A protein surface that mixes a β-strand edge with exposed leucines and charged side chains poses a threefold chemical problem: a binder has to pair with backbone groups, cover nonpolar carbon, and accommodate the charges nearby. The target here, a YlmC/YmxH family sporulation protein from Bacillota, presents such a surface to a 65-residue minibinder. All structures and effects described come from computation, not from experiment.

Target sequence: MRASELDGKEVIDIQSGERYGVLKKSELLLDLSTGTVESLVIVKRGWTGRDVEVKTIPWRSIQKISDELILFEDRETTASGETDPRNI

Starting binder: PIRYLSPEERAEARRQFRELVERARRGEIVFRARGSPNPFELEEGDVEPVASYPPDNMILIRLLQ

Backbone model:
């Protein structure tokens, strides 16, 4: 696939249903030693007019790329083992 | 942690990326996404390097269109 084809696609987390908006200024995390794209990074314009990273999406979490959509599932199964004890 | 590049650092990263693209054109490497069997096509004019992730030789590249 061509990297330029990513622009114009809407990014959706299928697990939460969260919509990250249509990509216009997407960023890729590239390993220069291997030529491997590790992650899609979503950037949005912040309040000051500067770009702010919103989400880093590991490429392996992307379930489908269609003409209009990028669907990913945030499968961080290494959720912290930290238990939040209730005050009783 | 992500470190955004100075203009001088971006120029050097562009040069390094250009060399990598030329190697891909010669068939010496293949760009691909992690976990995908398909090639990922990148050209020098499609991206701008904007930040680095120093411990892993990772560069954040911004798509220009």
């Amino acid at each position: 696939m061509r990297a330029s084809e990513l622009d114009g696609k809407e990014v959706i987390d299928i697990q939460s249903g969260e919509r990250y908006g249509v990509l216009k200024k997407s960023e890729l995390l590239l390993d220069l030693s291997t030529g491997t794209v590790e992650s899609l990074v979503i950037v949005k314009r912040g309040w000051t007019g500067r770009d702010v990273e919103v989400k880093t999406i590991p490429w392996r979490s992307i379930q489908k790329i269609s003409d209009e959509l990028i669907l990913f599932e945030d499968r961080e199964t290494t959720a912290s083992g930290e238990t939040d004890p209730r005050n009783i | 942690p992500i470190r955004y590049l100075s203009p001088e650092e971006r120029a050097e990263a562009r040069r390094q990326f250009r060399e990598l693209v030329e190697r891909a054109r010669r068939g010496e490497i293949v760009f691909r996404a992690r976990g995908s069997p398909n090639p990922f096509e990148l050209e020098e004019g499609d991206v701008e390097p904007v930040a680095s992730y120093p411990p892993d030789n990772m560069i954040l590249i911004r798509l220009l269109q």

The binder's second strand, residues 57 to 63, pairs with the target backbone from Ser26 to Leu32. A binder loop, residues 31 to 42, reaches the target's Val37, Trp59 and N terminus, while the first helix lies against target Leu30 and Leu32. Each variant is made from, and compared with, the working design, meaning the best so far. Substitutions are always in the binder.

## Variant 1: Pro1 and Ile29

Pro1 to Gln with Ile29 to Val scores level with the starting design. Neither loop residue has a steady contact beforehand. Afterwards Gln1 only grazes target Glu53 and Val29 grazes Thr34, while binder Tyr53 meets target Leu29. These peripheral changes are not kept.

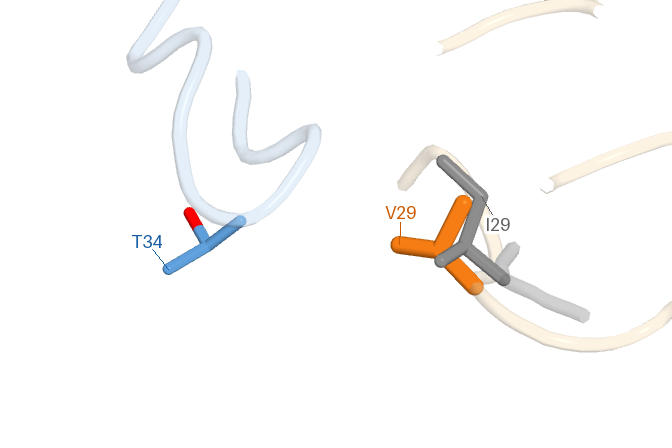
Ile29 to Val beside target Thr34, with the old side chain gray, the new one orange and the target blue. In every panel, a dashed line is a polar contact in that particular model; the text counts only contacts that most of the models share.

## Variant 2: Phe31 and Ile61

Phe31 to Gln with Ile61 to Lys ranks far worse. Both original side chains cover target Leu30, with Phe31 also against Gly35 and Ile61 against Leu28. No reliable bound arrangement emerges. Placing polar and charged groups on this nonpolar patch is a likely cause, since they must shed water to fit.

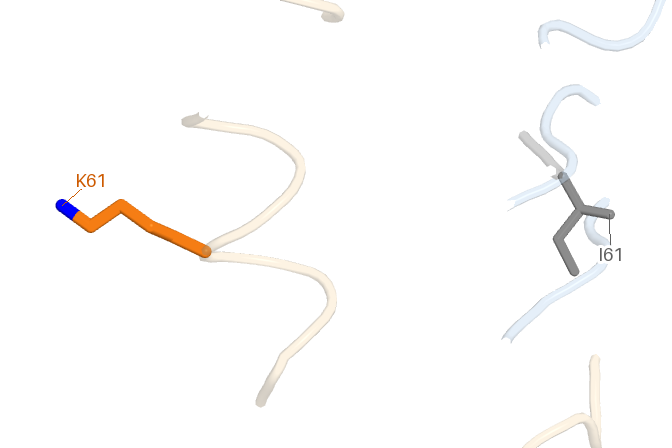
Ile61 to Lys, with the old binder overlaid on the new pose and no target residue near enough to draw.

## Variant 3: Arg34 and Phe40

Arg34 to Trp with Phe40 to Lys is computed to be highly unfavorable. In the working design's loop, Arg34 forms a salt bridge with target Glu38, and Phe40 nestles among Met1, Ala3, Leu28, Val37 and Trp59. The variant cannot be placed with confidence, plausibly because it loses both a charge pair and a hydrophobic anchor.

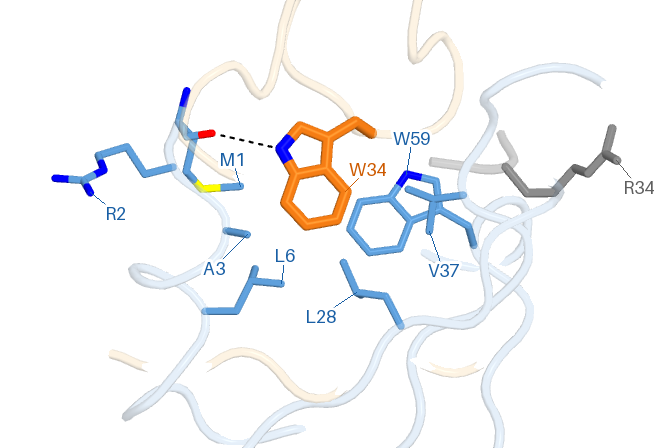
Arg34 to Trp, with the old binder overlaid on the new pose, and target Met1, Arg2, Ala3, Leu6, Leu28, Val37 and Trp59.

## Variant 4: Ile61 and Leu63

With Ile61 to Pro and Leu63 to Arg, the binder scores far below the working design. These strand positions originally make backbone hydrogen bonds to target Leu28 and Ser26, respectively, and the new pose is uncertain. Proline lacks the amide hydrogen used in strand pairing, and arginine brings charge to a mostly nonpolar site, so either could be responsible.

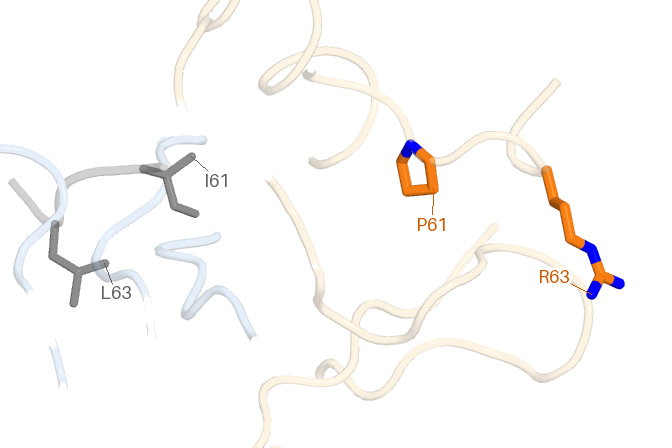
Leu63 to Arg and Ile61 to Pro, with the old binder overlaid on the new pose and no target residue within drawing range.

## Variant 5: Phe31 and Leu42

Phe31 to Asn with Leu42 to Trp leaves the ranking about unchanged. Asn31 gives up target Leu30 but hydrogen bonds to the backbone of Gly35 and Val37, which binder Arg32 ceases to do. Trp42 reaches target Leu28, Leu30 and Val37, whereas leucine touches Ala3. Gains and losses may cancel, and the starting design stays.

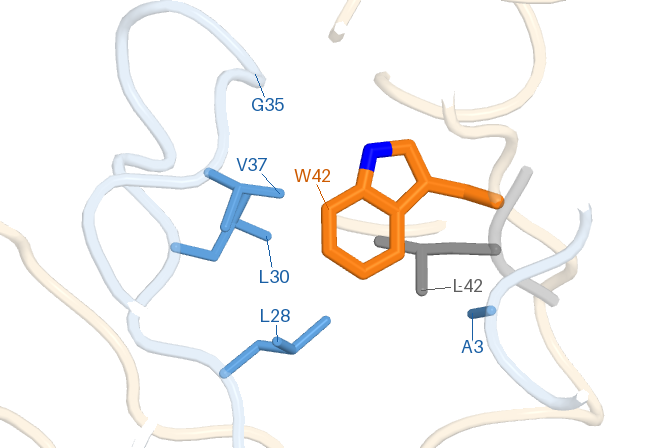
Leu42 to Trp among target Ala3, Leu28, Leu30, Gly35 and Val37.

## Variant 6: Arg34 and Gln65

Arg34 to Tyr with Gln65 to Asn is computed to be roughly neutral. Tyr34 loses the salt bridge to target Glu38, but still lies against Thr36 and Glu38, keeps the backbone bond to Val37 and adds contact with Arg60. Residue 65 stays marginal, near target Asp7. The salt bridge thus appears replaceable, though neither substitution is retained.

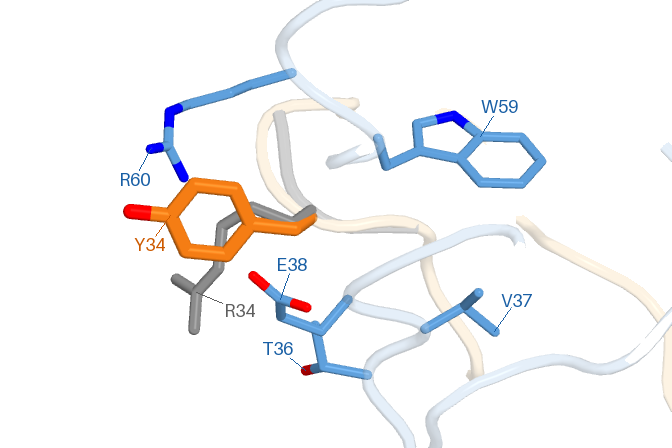
Arg34 to Tyr near target Thr36, Val37, Glu38, Trp59 and Arg60.

## Variant 7: Phe31 and Ile59

The pair Phe31 to Tyr and Ile59 to Val ranks much worse. Originally Phe31 rests on target Leu30 and Gly35, and Ile59 pairs with the Leu30 backbone while touching Leu32. The variant has no dependable pose from which to read contacts. An added hydroxyl or a lost carbon may disturb a close fit.

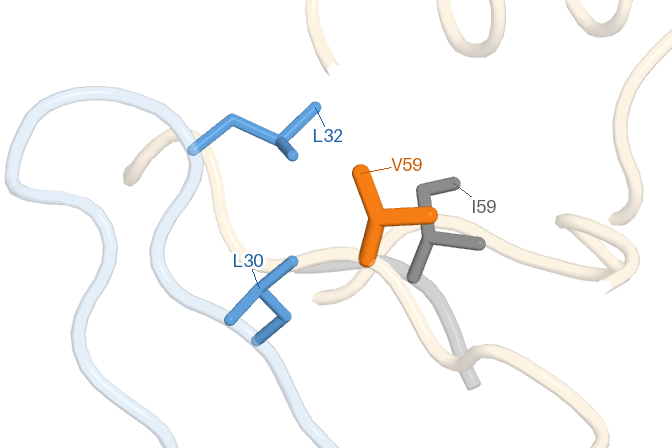
Ile59 to Val beside target Leu30 and Leu32.

## Variant 8: Phe17 and Leu63

Phe17 to Gln with Leu63 to Met scores below the working design. In the helix, Gln17 loses phenylalanine's contact with target Leu30. Met63 keeps target Ala3, Leu28 and the Ser26 backbone bond, but its side chain leaves Leu6 and Ser26. Binder Arg32 also loses its backbone bonds to target Gly35 and Val37. Reduced nonpolar coverage and a shifted loop may both contribute.

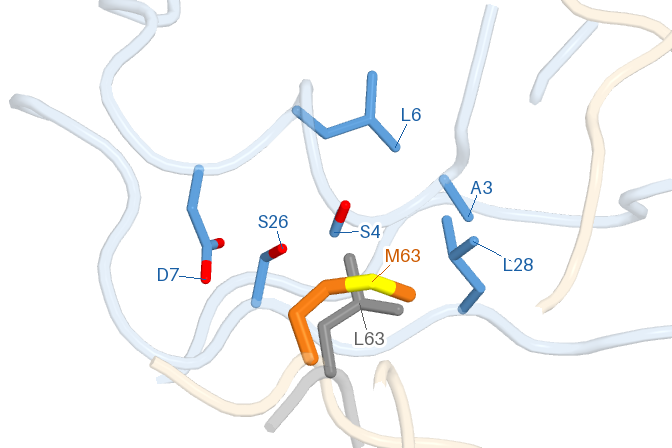
Leu63 to Met among target Ala3, Ser4, Leu6, Asp7, Ser26 and Leu28.

## Variant 9: Ile29 and Leu63

Ile29 to Val with Leu63 to Val ranks better and becomes the working design. Val29 settles against target Thr34, where isoleucine has no steady partner. Val63 keeps target Ala3, Leu28 and the Ser26 backbone bond, giving up side-chain contact with Leu6 and Ser26. Binder Tyr53 again meets target Leu29.

Val29 and the Tyr53 contact also occur in the neutral variant 1, which points toward Val63 without isolating it. Valine's β-branched shape favors strands and may matter more here than reach.

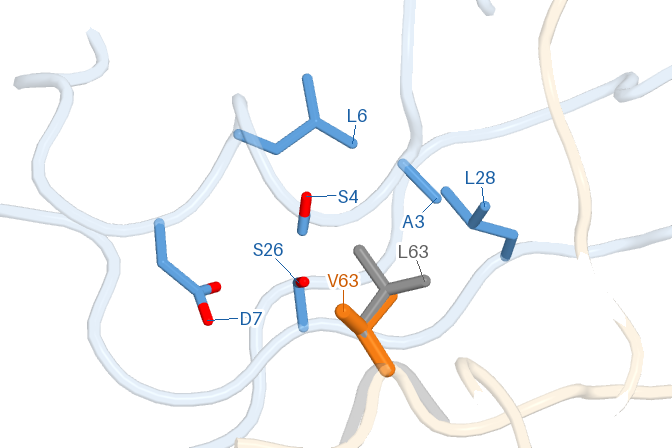
Leu63 to Val among target Ala3, Ser4, Leu6, Asp7, Ser26 and Leu28.

## Variant 10: Val29 and Val63

Val29 to Lys with Val63 to Leu scores far below the new working design. Lys29 loses target Thr34, while Leu63 adds side-chain contact with Ser26. In the binder loop, Arg34 no longer presses against target Glu38, and Glu41 loses its backbone bond to Ala3. Although binder Phe31 gains contacts, the loop may be less well seated overall.

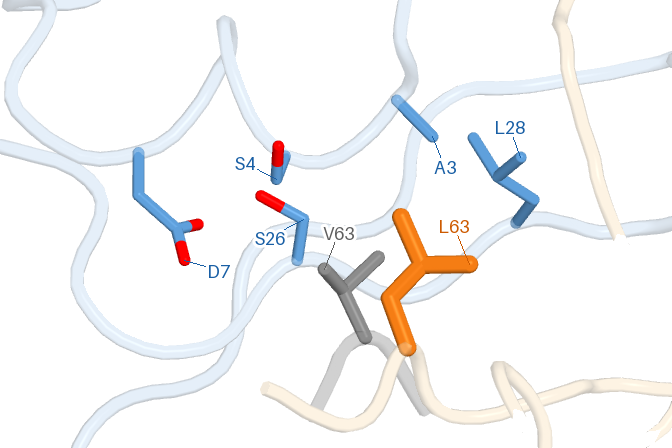
Val63 to Leu near target Ala3, Ser4, Asp7, Ser26 and Leu28.

## Variant 11: Asn57 and Leu60

Together, Asn57 to Trp and Leu60 to His are computed to be unfavorable. Trp57 simply preserves the strand's backbone bond to target Leu32. His60 gains a hydrogen bond to target Glu27 but abandons Leu29 and Val41. An exposed hydrogen bond competes with water and may not repay the lost hydrophobic contact.

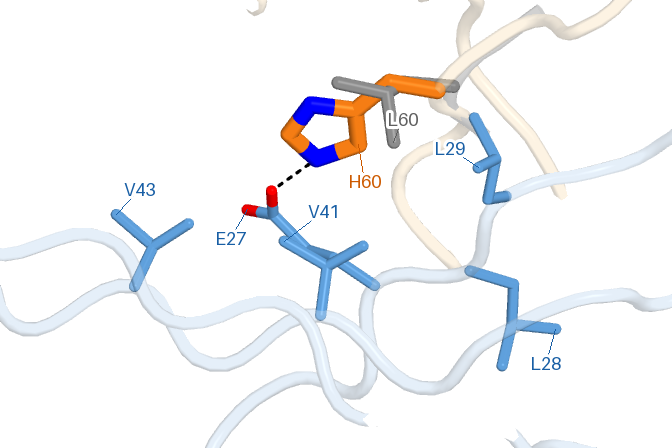
Leu60 to His beside target Glu27, Leu28, Leu29, Val41 and Val43.

## Variant 12: Val50 and Val63

Val50 to Ser with Val63 to Leu ranks worse. Position 50, in the first strand, only brushes target Glu27 with either side chain. Leu63 trades target Leu28 for Ser26. A poorer fit there is plausible, as is a cost from serine's lower strand preference.

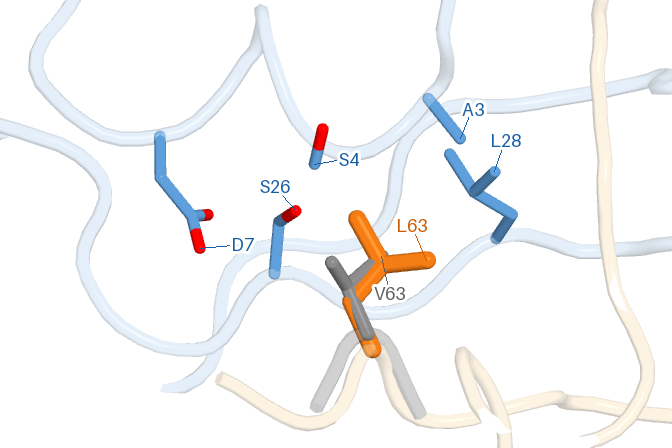
Val63 to Leu with target Ala3, Ser4, Asp7, Ser26 and Leu28.

## Variant 13: Asp46 and Val63

Combining Asp46 to Glu with Val63 to Leu gives a variant that scores below the working design. Loop residue Asp46 forms a salt bridge with target Arg2, which the longer glutamate fails to keep despite its identical charge. Leu63 again leaves target Leu28, and binder Ile59 loses side-chain contact with target Leu30. Either substitution could carry the penalty.

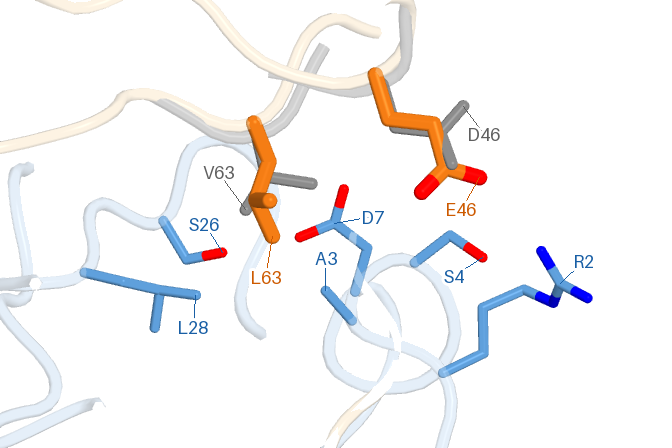
Val63 to Leu and Asp46 to Glu with target Arg2, Ala3, Ser4, Asp7, Ser26 and Leu28.

## Variant 14: Ile2 and Glu8

Ile2 to Pro with Glu8 to Ala scores far above the working design, and both substitutions are carried forward. Ile2 only skims target Glu53, and Glu8, Pro2 and Ala8 have no steady target partner, so direct contacts do not explain the gain.

Elsewhere, binder Arg3 gains a salt bridge to target Glu27, binder Leu20 reaches target Leu30, and binder Asn57 hydrogen bonds to target Ser33. Proline may restrain the N-terminal loop and alanine may stabilize the first helix, positioning other residues, but their shares cannot be separated.

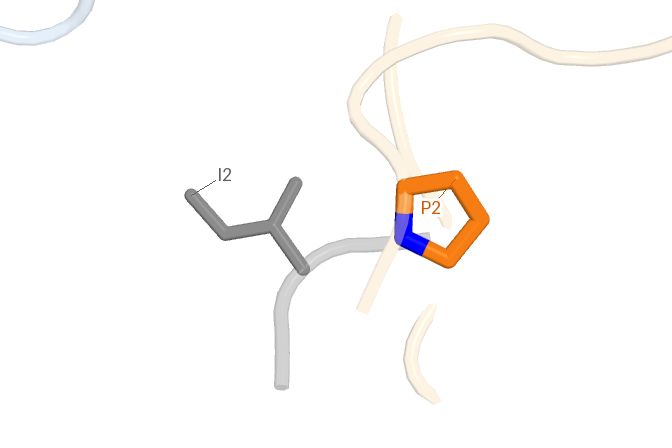
Ile2 to Pro, with the old binder overlaid on the new pose and no target residue near enough to draw.

## Variant 15: Leu20 and Val29

Leu20 to Ile with Val29 to Lys is computed to be strongly unfavorable. In the helix, Ile20 keeps target Leu32 and Gly35 but loses Leu30, and Lys29 again leaves Thr34. Binder Arg34 loses its packing against target Thr36 and Glu38 and its backbone bond to Val37. Both Lys29 variants disturb Arg34, suggesting that lysine unsettles this loop.

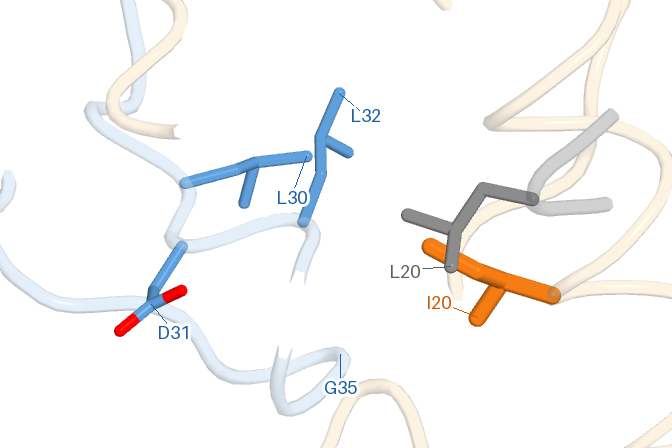
Leu20 to Ile beside target Leu30, Asp31, Leu32 and Gly35.

## Variant 16: Leu60 and Val63

With Leu60 to Val and Val63 to Arg, the design ranks far worse. The shorter Val60 touches target Glu27 but misses Leu29 and Val41. Arg63 gains target Ser4 and a salt bridge to Asp7, yet loses Leu28 and the Ser26 backbone bond. Binder Arg3 also loses its bridge to target Glu27. The new charge pair apparently cannot offset the lost pairing and packing.

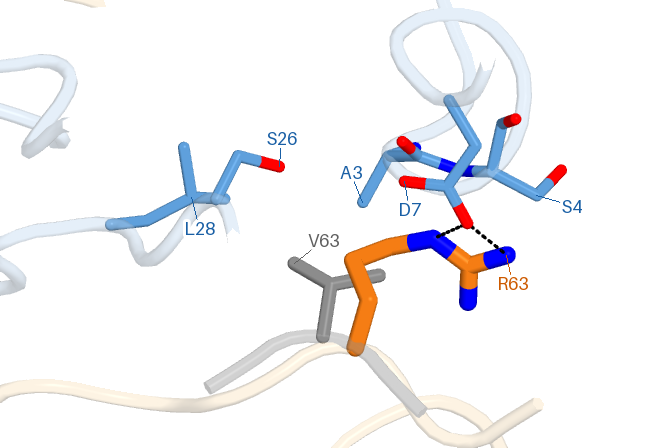
Val63 to Arg near target Ala3, Ser4, Asp7, Ser26 and Leu28.

## Variant 17: Met58 and Val63

Met58 to Ile with Val63 to Leu scores far below the working design. Flexible Met58 extends from the strand across target Leu29, Leu30, Asp31 and Glu38, whereas isoleucine reaches only Leu29 and Asp31. Binder Asn57 loses its hydrogen bond to target Ser33. Leu63 adds target Leu6 and Ser26 without rescuing the variant, and lost reach at position 58 may be part of the cost.

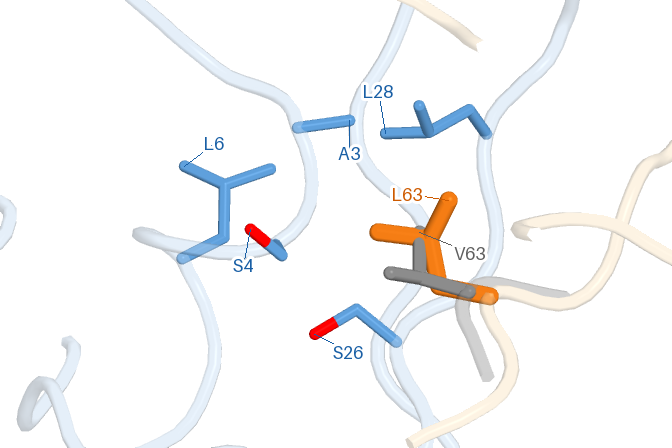
Val63 to Leu among target Ala3, Ser4, Leu6, Ser26 and Leu28.

## What this target asks of a binder

The best design overall is variant 14, which ranks far better than the start and has a confidently predicted interface. It carries Ile2 to Pro, Glu8 to Ala, Ile29 to Val and Leu63 to Val.

Final binder: PPRYLSPAERAEARRQFRELVERARRGEVVFRARGSPNPFELEEGDVEPVASYPPDNMILIRVLQ

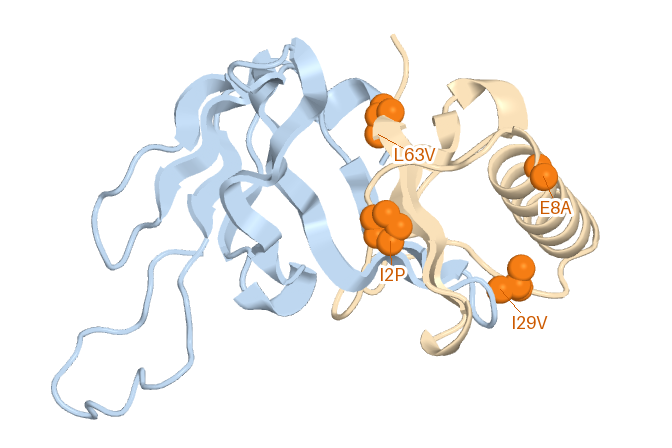
The final complex, with the target pale blue, the binder pale orange and side chains that differ from the start as orange spheres.

Because substitutions come in pairs, preferences at single positions remain inferences. The predictions favor a strand whose residues 57, 59, 61 and 63 pair with the backbone of target Leu32, Leu30, Leu28 and Ser26. Nonpolar β-branched side chains suit it, as in Ile59, Ile61 and Val63, and every variant restoring Leu63 ranks worse. Between them, binder Met58 and Leu60 supply the reach to cover target Leu29 and its neighbors.

Around the strand, the predictions favor binder Phe17 and Leu20 over target Leu30, binder Phe40 in the hydrophobic patch by target Val37 and Trp59, and a compact Val29 against target Thr34. Polar support comes from binder Arg3 and Arg62 at target Glu27, and binder Asn57 at target Ser33. Position 34 appears to accept arginine or tyrosine, and Pro2 with Ala8 seems to help indirectly.

The predictions disfavor variants that put positive charge at binder positions 29, 40, 61 or 63, interrupt the paired strand with proline, or reduce nonpolar reach at 58 and 60. For predicted binding, new polar contacts are most useful when backbone pairing and hydrophobic coverage stay intact.